Biochemist: The target is a DUF2190 family protein from Hyphomicrobiales, or possibly one domain of it, and the binder is an 87-residue minibinder.

Target sequence: MAVVTKYARSYKDPANVALPPAAFVEGRVRAITTGPIAVANGNDIGSVIYLGKIPSSAIILPMSTLYHSAITGLSDFDIGIARDGAVVDANVLADGLTLAAAGSKNVIAALATGSMGKRLYEVLGLANDPGCEYDLVGTFNAAATADGTIEAFILYAKK

Starting binder: YHFLYYDNPKEIYEDHKFIMKLLIKFLLKNVKEEKKRNKILQLQNEFLQKLDQLYQKYKDKEISEKIMLEFNQLIFYYYQKIMKVIN

Modelled complex:
């Protein structure tokens, strides 16, 4: 069993942020695709997967989706926010997802309807925009007992 | 509920059309079962037809919370149907 930290390819290659056609460039929708992120048998509780960097002022859109293979044992997986290498709130975006059977999950499943459309810093309860970048992260609350993959499509709007 | 403020219905229409395009591209990269792929494409076509109808209804109207809500309900309804195919 090993506690691991993994990063989506978008951290190595920032040019992987997808933009809509030119008519939508200013203050509009952006997308991050993580590519497949490997999960190994024995990745333990406390493992963290970094999905992408998103401005503190961004609004995560509710069509943001995490796709995964069957990862036996990974019955409790959270999606939340980190900053500067530390988890700020592990489950504010999604709480207690099971990845044990193959499927897809909504990245912001834990956000109440009234919180959809809030900027990330507002989701965290801050009154003022700190003007920073946050990391969207997945956290293991159960150990993986099989190899598998996680891939996410994170749709967000700036300004 | 609101995701973004828009100046007119055309902006919503164009954004939602493109959002669905991006989502379907992501899903078809990952979903390999032909039956599921065909159903996902069918739902995309149904969404686009309904989106066009909604746009024609409101294209000459001043943007309002009611209009934004109808567009948001439509795209989210089809998103949920697509996720049900996958899961």
């Amino acid at each position: 069993m090993a506690v691991v930290t993994k990063y989506a390819r978008s951290y190595k290659d920032p040019a992987n942020v997808a933009l809509p056609p030119a008519a939508f460039v200013e203050g509009r929708v952006r997308a991050i695709t993580t590519g497949p992120i490997a999960v190994a048998n024995g990745n333990d509780i406390g493992s963290v997967i970094y999905l992408g960097k998103i401005p503190s002022s961004a609004i995560i859109l509710p069509m943001s989706t995490l796709y995964h293979s069957a990862i036996t044992g990974l019955s409790d997986f959270d999606i939340g926010i980190a900053r500067d290498g530390a988890v700020v709130d592990a489950n504010v975006l999604a709480d207690g997802l099971t990845l044990a059977a193959a499927g897809s999950k909504n990245v912001i499943a834990a956000l109440a309807t009234g919180s959809m459309g809030k900027r990330l810093y507002e989701v965290l309860g801050l009154a003022n925009d700190p003007g920073c970048e946050y990391d969207l992260v997945g956290t293991f609350n159960a150990a993986a007992t099989a190899d598998g993959t996680i891939e996410a499509f994170i749709l967000y709007a700036k300004k | 509920y609101h995701f973004l403020y828009y100046d007119n219905p055309k902006e919503i229409y164009e954004d939602h059309k493109f959002i669905m395009k991006l989502l379907i591209k992501f899903l078809l990269k990952n979903v390999k079962e032909e039956k599921k792929r065909n159903k996902i494409l069918q739902l995309q076509n149904e969404f686009l037809q309904k989106l066009d109808q909604l746009y024609q209804k409101y294209k000459d109207k001043e943007i309002s919370e009611k209009i934004m809500l109808e567009f948001n309900q439509l795209i989210f309804y089809y998103y949920q149907k697509i996720m049900k195919v996958i899961n």

What does the site look like?

Structural biologist: The target offers strand residues such as T65, Y67, N106 and F153, loop residues such as R28, P62 and M63, and helical F24. The binder meets them mainly with its N-terminal loop and helices 1 and 3. All structures and binding outcomes here come from computer prediction, with nothing measured in the laboratory.

Biochemist: Each variant is compared with the parent sequence, the best design so far. What happens with L22V and Y79W in the binder?

Structural biologist: Predicted binding is weaker. In helix 1, valine still reaches the target's F153, as leucine does. In helix 3, Y79 rests against the target's M63 and hydrogen bonds to T65 and N106. Tryptophan lies against P62, M63 and N106 but makes neither bond. That may be the cost, though the two replacements cannot be separated.

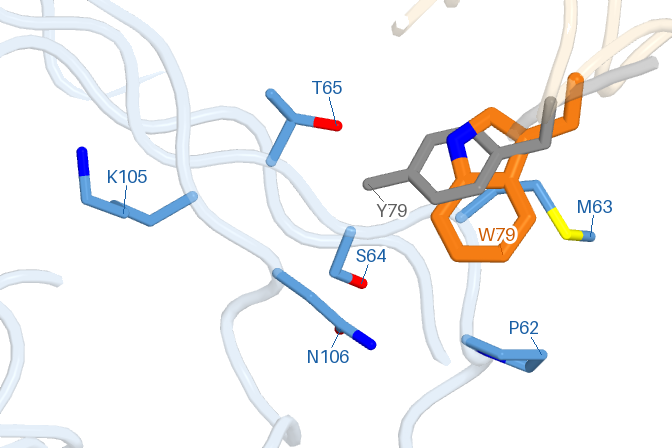
Y79W near the target's M63, T65 and N106, with the old side chain gray, the new one orange and target residues blue. Here and below, any dashes link polar atoms that lie close in one sampled model; the discussion ignores those that don't recur across predictions.

Biochemist: What about F18E with Y79F?

Structural biologist: The modelled interaction gets much weaker, and the pose shifts. F18, in helix 1, covers the target's L19, P20 and P21, whereas glutamate finds no lasting partner. Phenylalanine at 79 touches the target's M63 and L155 but lacks the hydroxyl for hydrogen bonding. Either loss could contribute.

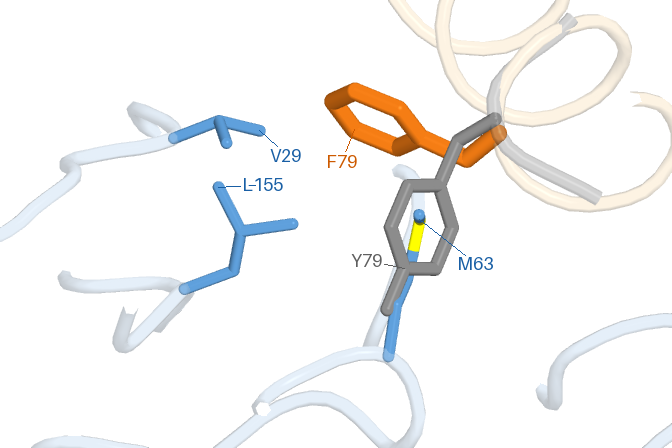
Y79F near the target's V29, M63 and L155, with the old binder laid onto the new pose.

Biochemist: And K29L together with I86L?

Structural biologist: This variant underperforms in silico. Leucine at 29, in helix 1, cannot keep lysine's salt bridge to the target's E151. In helix 3, I86 leans on the target's Y67, while leucine meets S104 instead. Giving up a charge pair and an aromatic neighbour plausibly hurts, in unknown proportions.

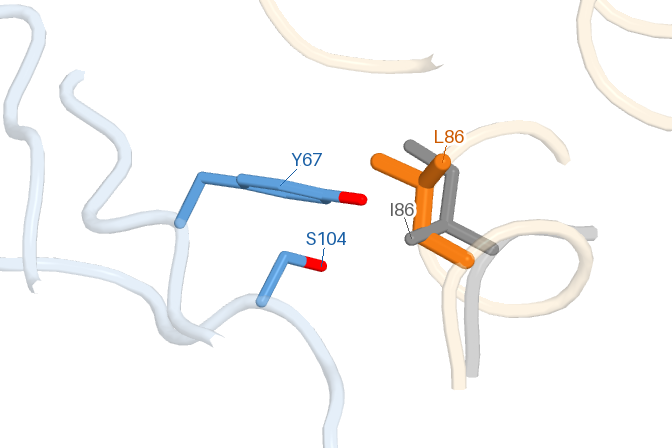
I86L beside the target's Y67 and S104.

Biochemist: How does F76I with Y79R fare?

Structural biologist: It scores far below the parent sequence. Isoleucine at 76, in helix 3, keeps phenylalanine's contact with the target's P62 and adds M116. Arginine at 79 hydrogen bonds to T65 and the backbone of P62 and K105, though no longer to N106. The binder's V31 also leaves the target's Y67. The contacts do not readily explain so large a drop.

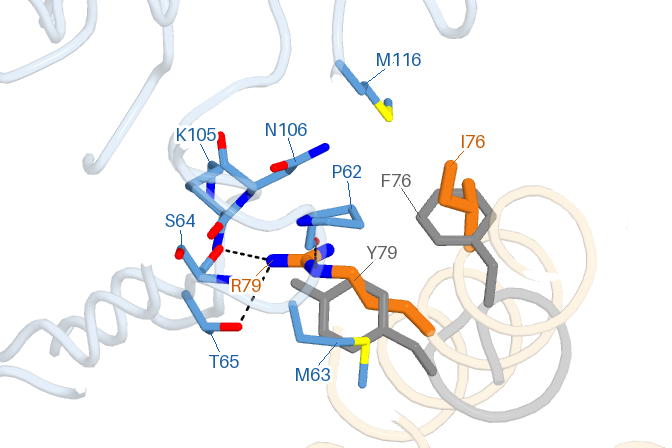
Y79R and F76I among the target's P62, M63, T65, K105, N106 and M116.

Biochemist: What do Y1F and I19L do?

Structural biologist: Together they are predicted to impair binding. The terminal Y1 touches the target's T113, which phenylalanine does not. I19, in helix 1, nestles among the target's V29, M63 and L155, and leucine retains only L155. The salt bridge from the binder's E11 to R28 goes too, as does Y79's bond to N106. Isoleucine's branching may fit this hydrophobic patch better, but it is not tested alone.

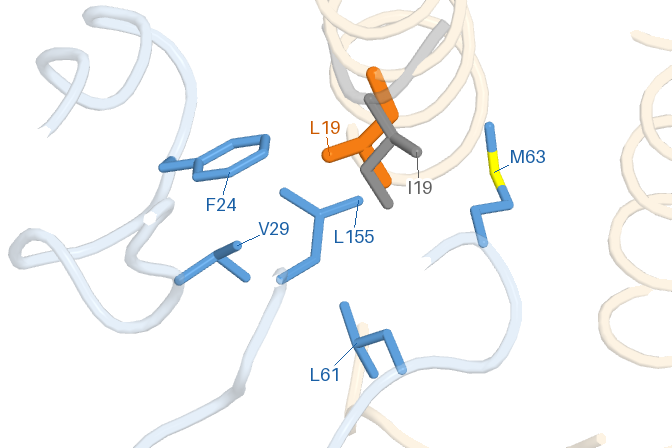
I19L near the target's F24, V29, L61, M63 and L155.

Biochemist: What about I24V by itself?

Structural biologist: The modelled interaction gets weaker. Neither side chain at this helix 1 position steadily touches the target, yet the binder's F26 loses the target's T65, and Y79 its bond to N106. Any effect is presumably indirect, perhaps through the binder's own packing.

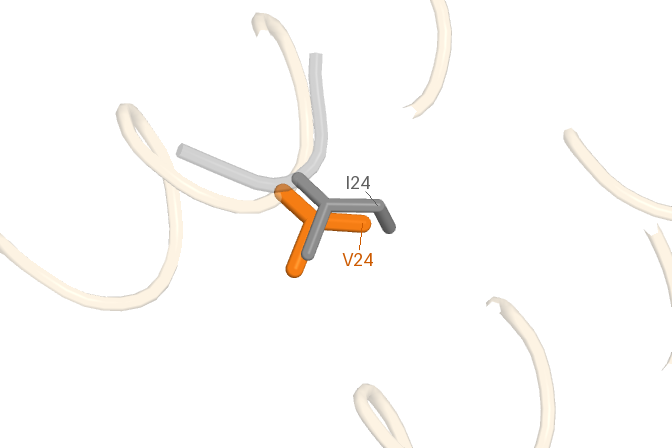
I24V, with no target residue close enough to be drawn.

Biochemist: And N30S, further along that helix?

Structural biologist: It scores below the parent sequence. Serine keeps asparagine's contact with the target's Y67 and adds a hydrogen bond to E151. However, the binder's K29 loses its salt bridge to that glutamate, and Y79 its bond to N106. The new bond may come at the expense of more useful ones.

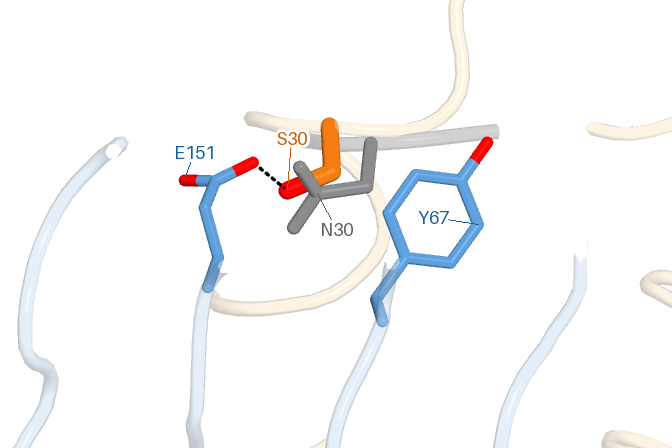
N30S beside the target's Y67 and E151.

Biochemist: What comes of Y5H with F18M?

Structural biologist: Predicted binding is stronger, and this variant becomes the parent sequence. Y5, in the N-terminal loop, has no steady partner, and histidine only grazes the target's R28. Methionine at 18 trades the target's L19, P20 and P21 for F24, while the binder's L22 gains L19 and F24. A flexible hydrophobic chain may let helix 1 settle against F24, although the credit belongs to the pair.

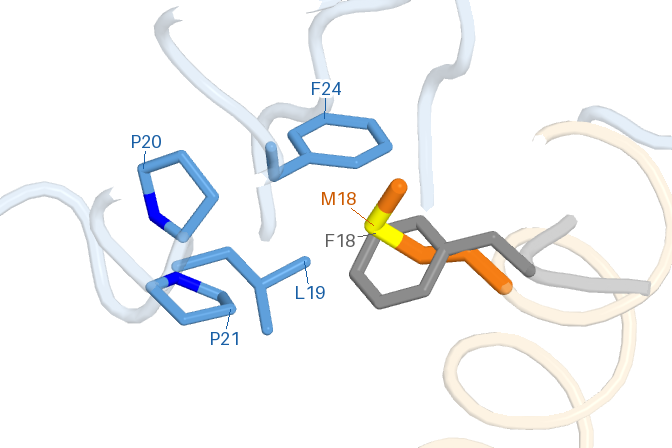
F18M near the target's L19, P20, P21 and F24.

Biochemist: With those carried forward, what does Y6G do?

Structural biologist: Predicted binding is much weaker, and the binder shifts. Tyrosine lies against the target's R28, which glycine hardly reaches. The binder's F3, L4 and M18 also lose the target's P62, A157 and F24, respectively. Removing the ring and adding backbone flexibility probably loosens the N-terminal loop.

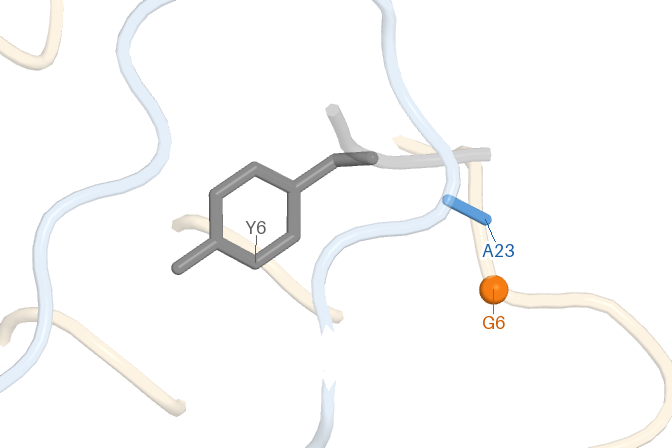
Y6G near the target's A23, with the old binder laid onto the new pose.

Biochemist: How about L22I?

Structural biologist: It underperforms the parent sequence in silico. Leucine touches the target's L19, F24 and F153, and isoleucine keeps the aromatic rings but loses L19. Like valine earlier, it branches close to the backbone, which may suit this helical position poorly.

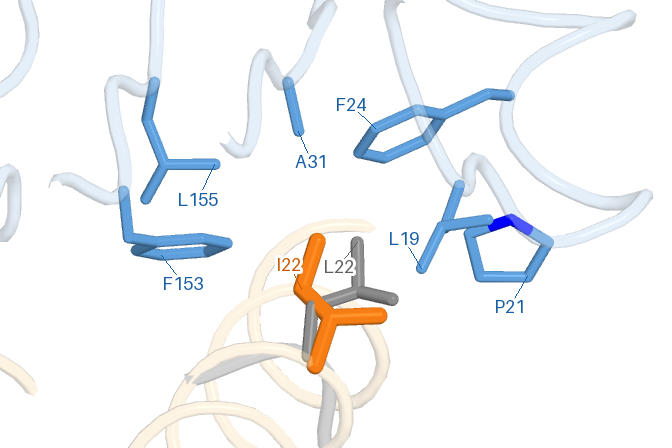
L22I near the target's L19, P21, F24 and F153.

Biochemist: What happens with L23M and Y79Q?

Structural biologist: The pair is predicted to impair binding. Position 23, in helix 1, switches from the target's F153 to M63. Glutamine at 79 stays against M63 and hydrogen bonds to the backbone of P62, but gives up T65 and N106. Both positions lose established partners, so neither can be singled out.

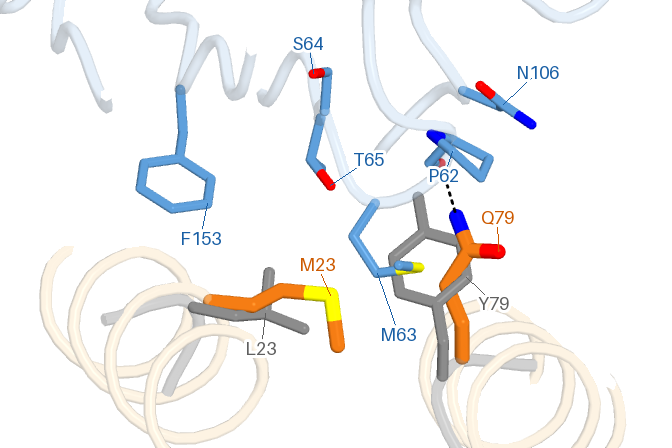
Y79Q and L23M among the target's P62, M63, T65, N106 and F153.

Biochemist: And L23F alone?

Structural biologist: The modelled interaction gets far weaker. Phenylalanine keeps the target's F153 and adds M63, but the binder's F76 loses P62, and Y79 its bond to N106. Both replacements at 23 reach toward M63, where they may crowd helix 3.

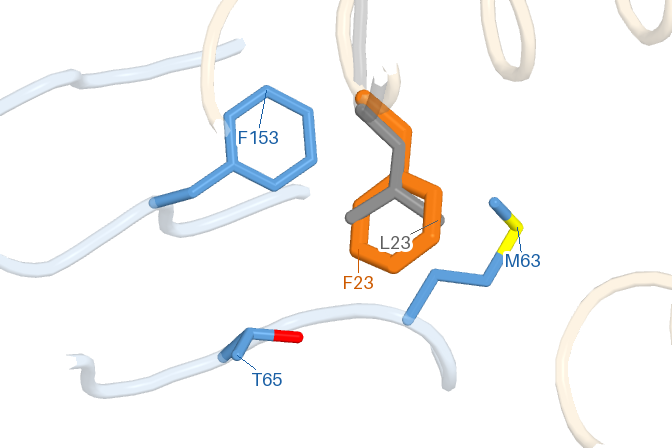
L23F near the target's M63, T65 and F153.

Biochemist: What does N87L do at the C-terminus?

Structural biologist: It scores far below the parent sequence, with a shifted pose. Asparagine hydrogen bonds to the side chain and backbone of the target's S104. Leucine lies along S104, K105 and N106 without those bonds, and even the binder's distant F3 and L4 lose contacts. The polar end seems to help hold the binder in register.

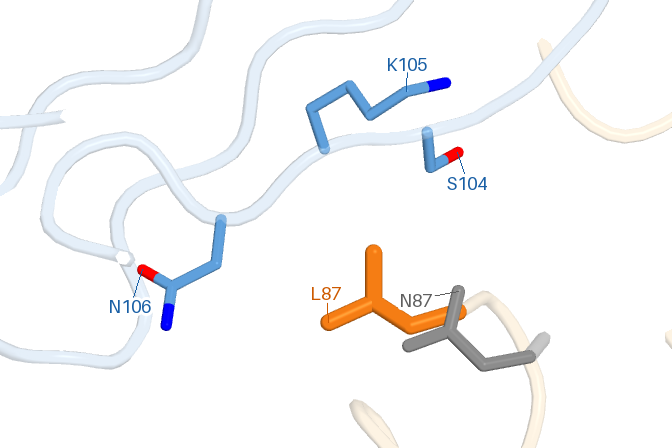
N87L beside the target's S104, K105 and N106, with the old binder laid onto the new pose.

Biochemist: How does I75L in helix 3 fare?

Structural biologist: Predicted binding is much weaker. In this parent sequence isoleucine only brushes the target's M63. Leucine makes fuller contact, but the binder's Y79, one turn away, loses its bond to N106. A nudge to that tyrosine is possible, though it hardly accounts for the size of the drop.

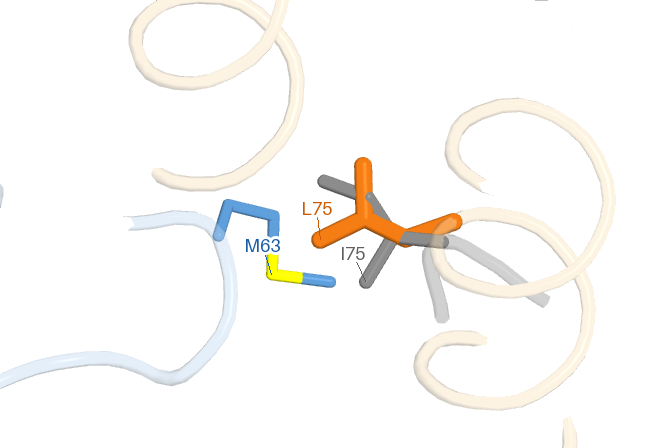
I75L beside the target's M63.

Biochemist: What about Y79T alone?

Structural biologist: It underperforms badly in silico, and the binder adopts a different pose. Threonine still touches the target's M63, but its hydroxyl, on a much shorter side chain, bonds to neither T65 nor N106. This isolates position 79 and suggests that tyrosine's combination of ring, reach and hydroxyl matters, consistent with the paired replacements there.

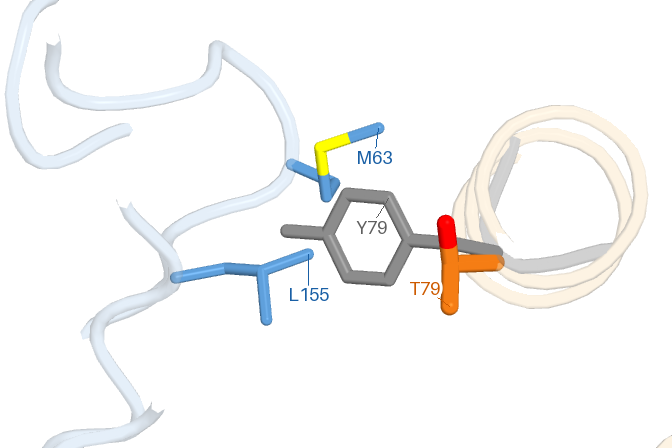
Y79T near the target's M63 and L155, with the old binder laid onto the new pose.

Biochemist: And L22E?

Structural biologist: It is predicted to improve binding and becomes the parent sequence. Glutamate keeps leucine's contacts with the target's F24 and F153 and exchanges L19 for P21. No salt bridge appears, so the contacts do not fully explain the gain. Perhaps its methylenes lie against the rings while the carboxylate stays in water. Unlike valine and isoleucine, it also has no branch next to the backbone.

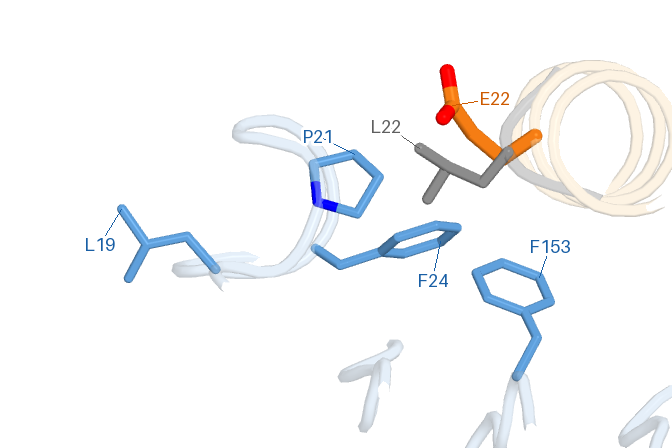
L22E near the target's L19, P21, F24 and F153.

Biochemist: Which design is best overall?

Structural biologist: The one carrying Y5H, F18M and L22E. It scores far above the starting binder, and its interface is predicted with confidence.

Final binder: YHFLHYDNPKEIYEDHKMIMKELIKFLLKNVKEEKKRNKILQLQNEFLQKLDQLYQKYKDKEISEKIMLEFNQLIFYYYQKIMKVIN

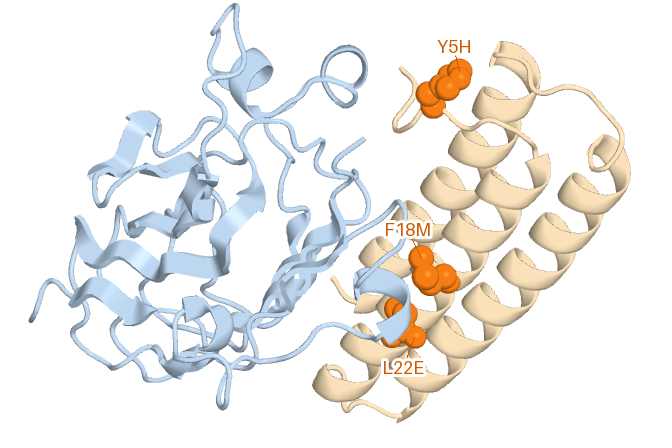
The final complex, with the target pale blue, the binder pale orange and side chains that differ from the start as orange spheres.

Biochemist: So what does this target want from a binder?

Structural biologist: The predictions favor a hydrophobic centre with precisely placed polar groups around it. On helix 1, the binder's I19 meets the target's V29, M63 and L155, L23 meets F153, and F26 spans T65, Y67 and F153. Near the target's F24, they favor glutamate at 22 and methionine at 18, the latter seen only alongside H5.

They also favor tyrosine at 79 for the target's M63, T65 and N106, asparagine at 87 for S104, and tyrosine at 6 against R28. The binder's E11 and D15 pair with R28 in the final model, and K29 with E151.

They argue against glycine at 6, branching near the backbone at 22, extra bulk at 23 and leucine at 87. Even the mild I24V, N30S and I75L are disfavored, and each loses the bond from the binder's Y79 to the target's N106. In these models, a new contact is no guarantee of improvement when it disturbs an existing one.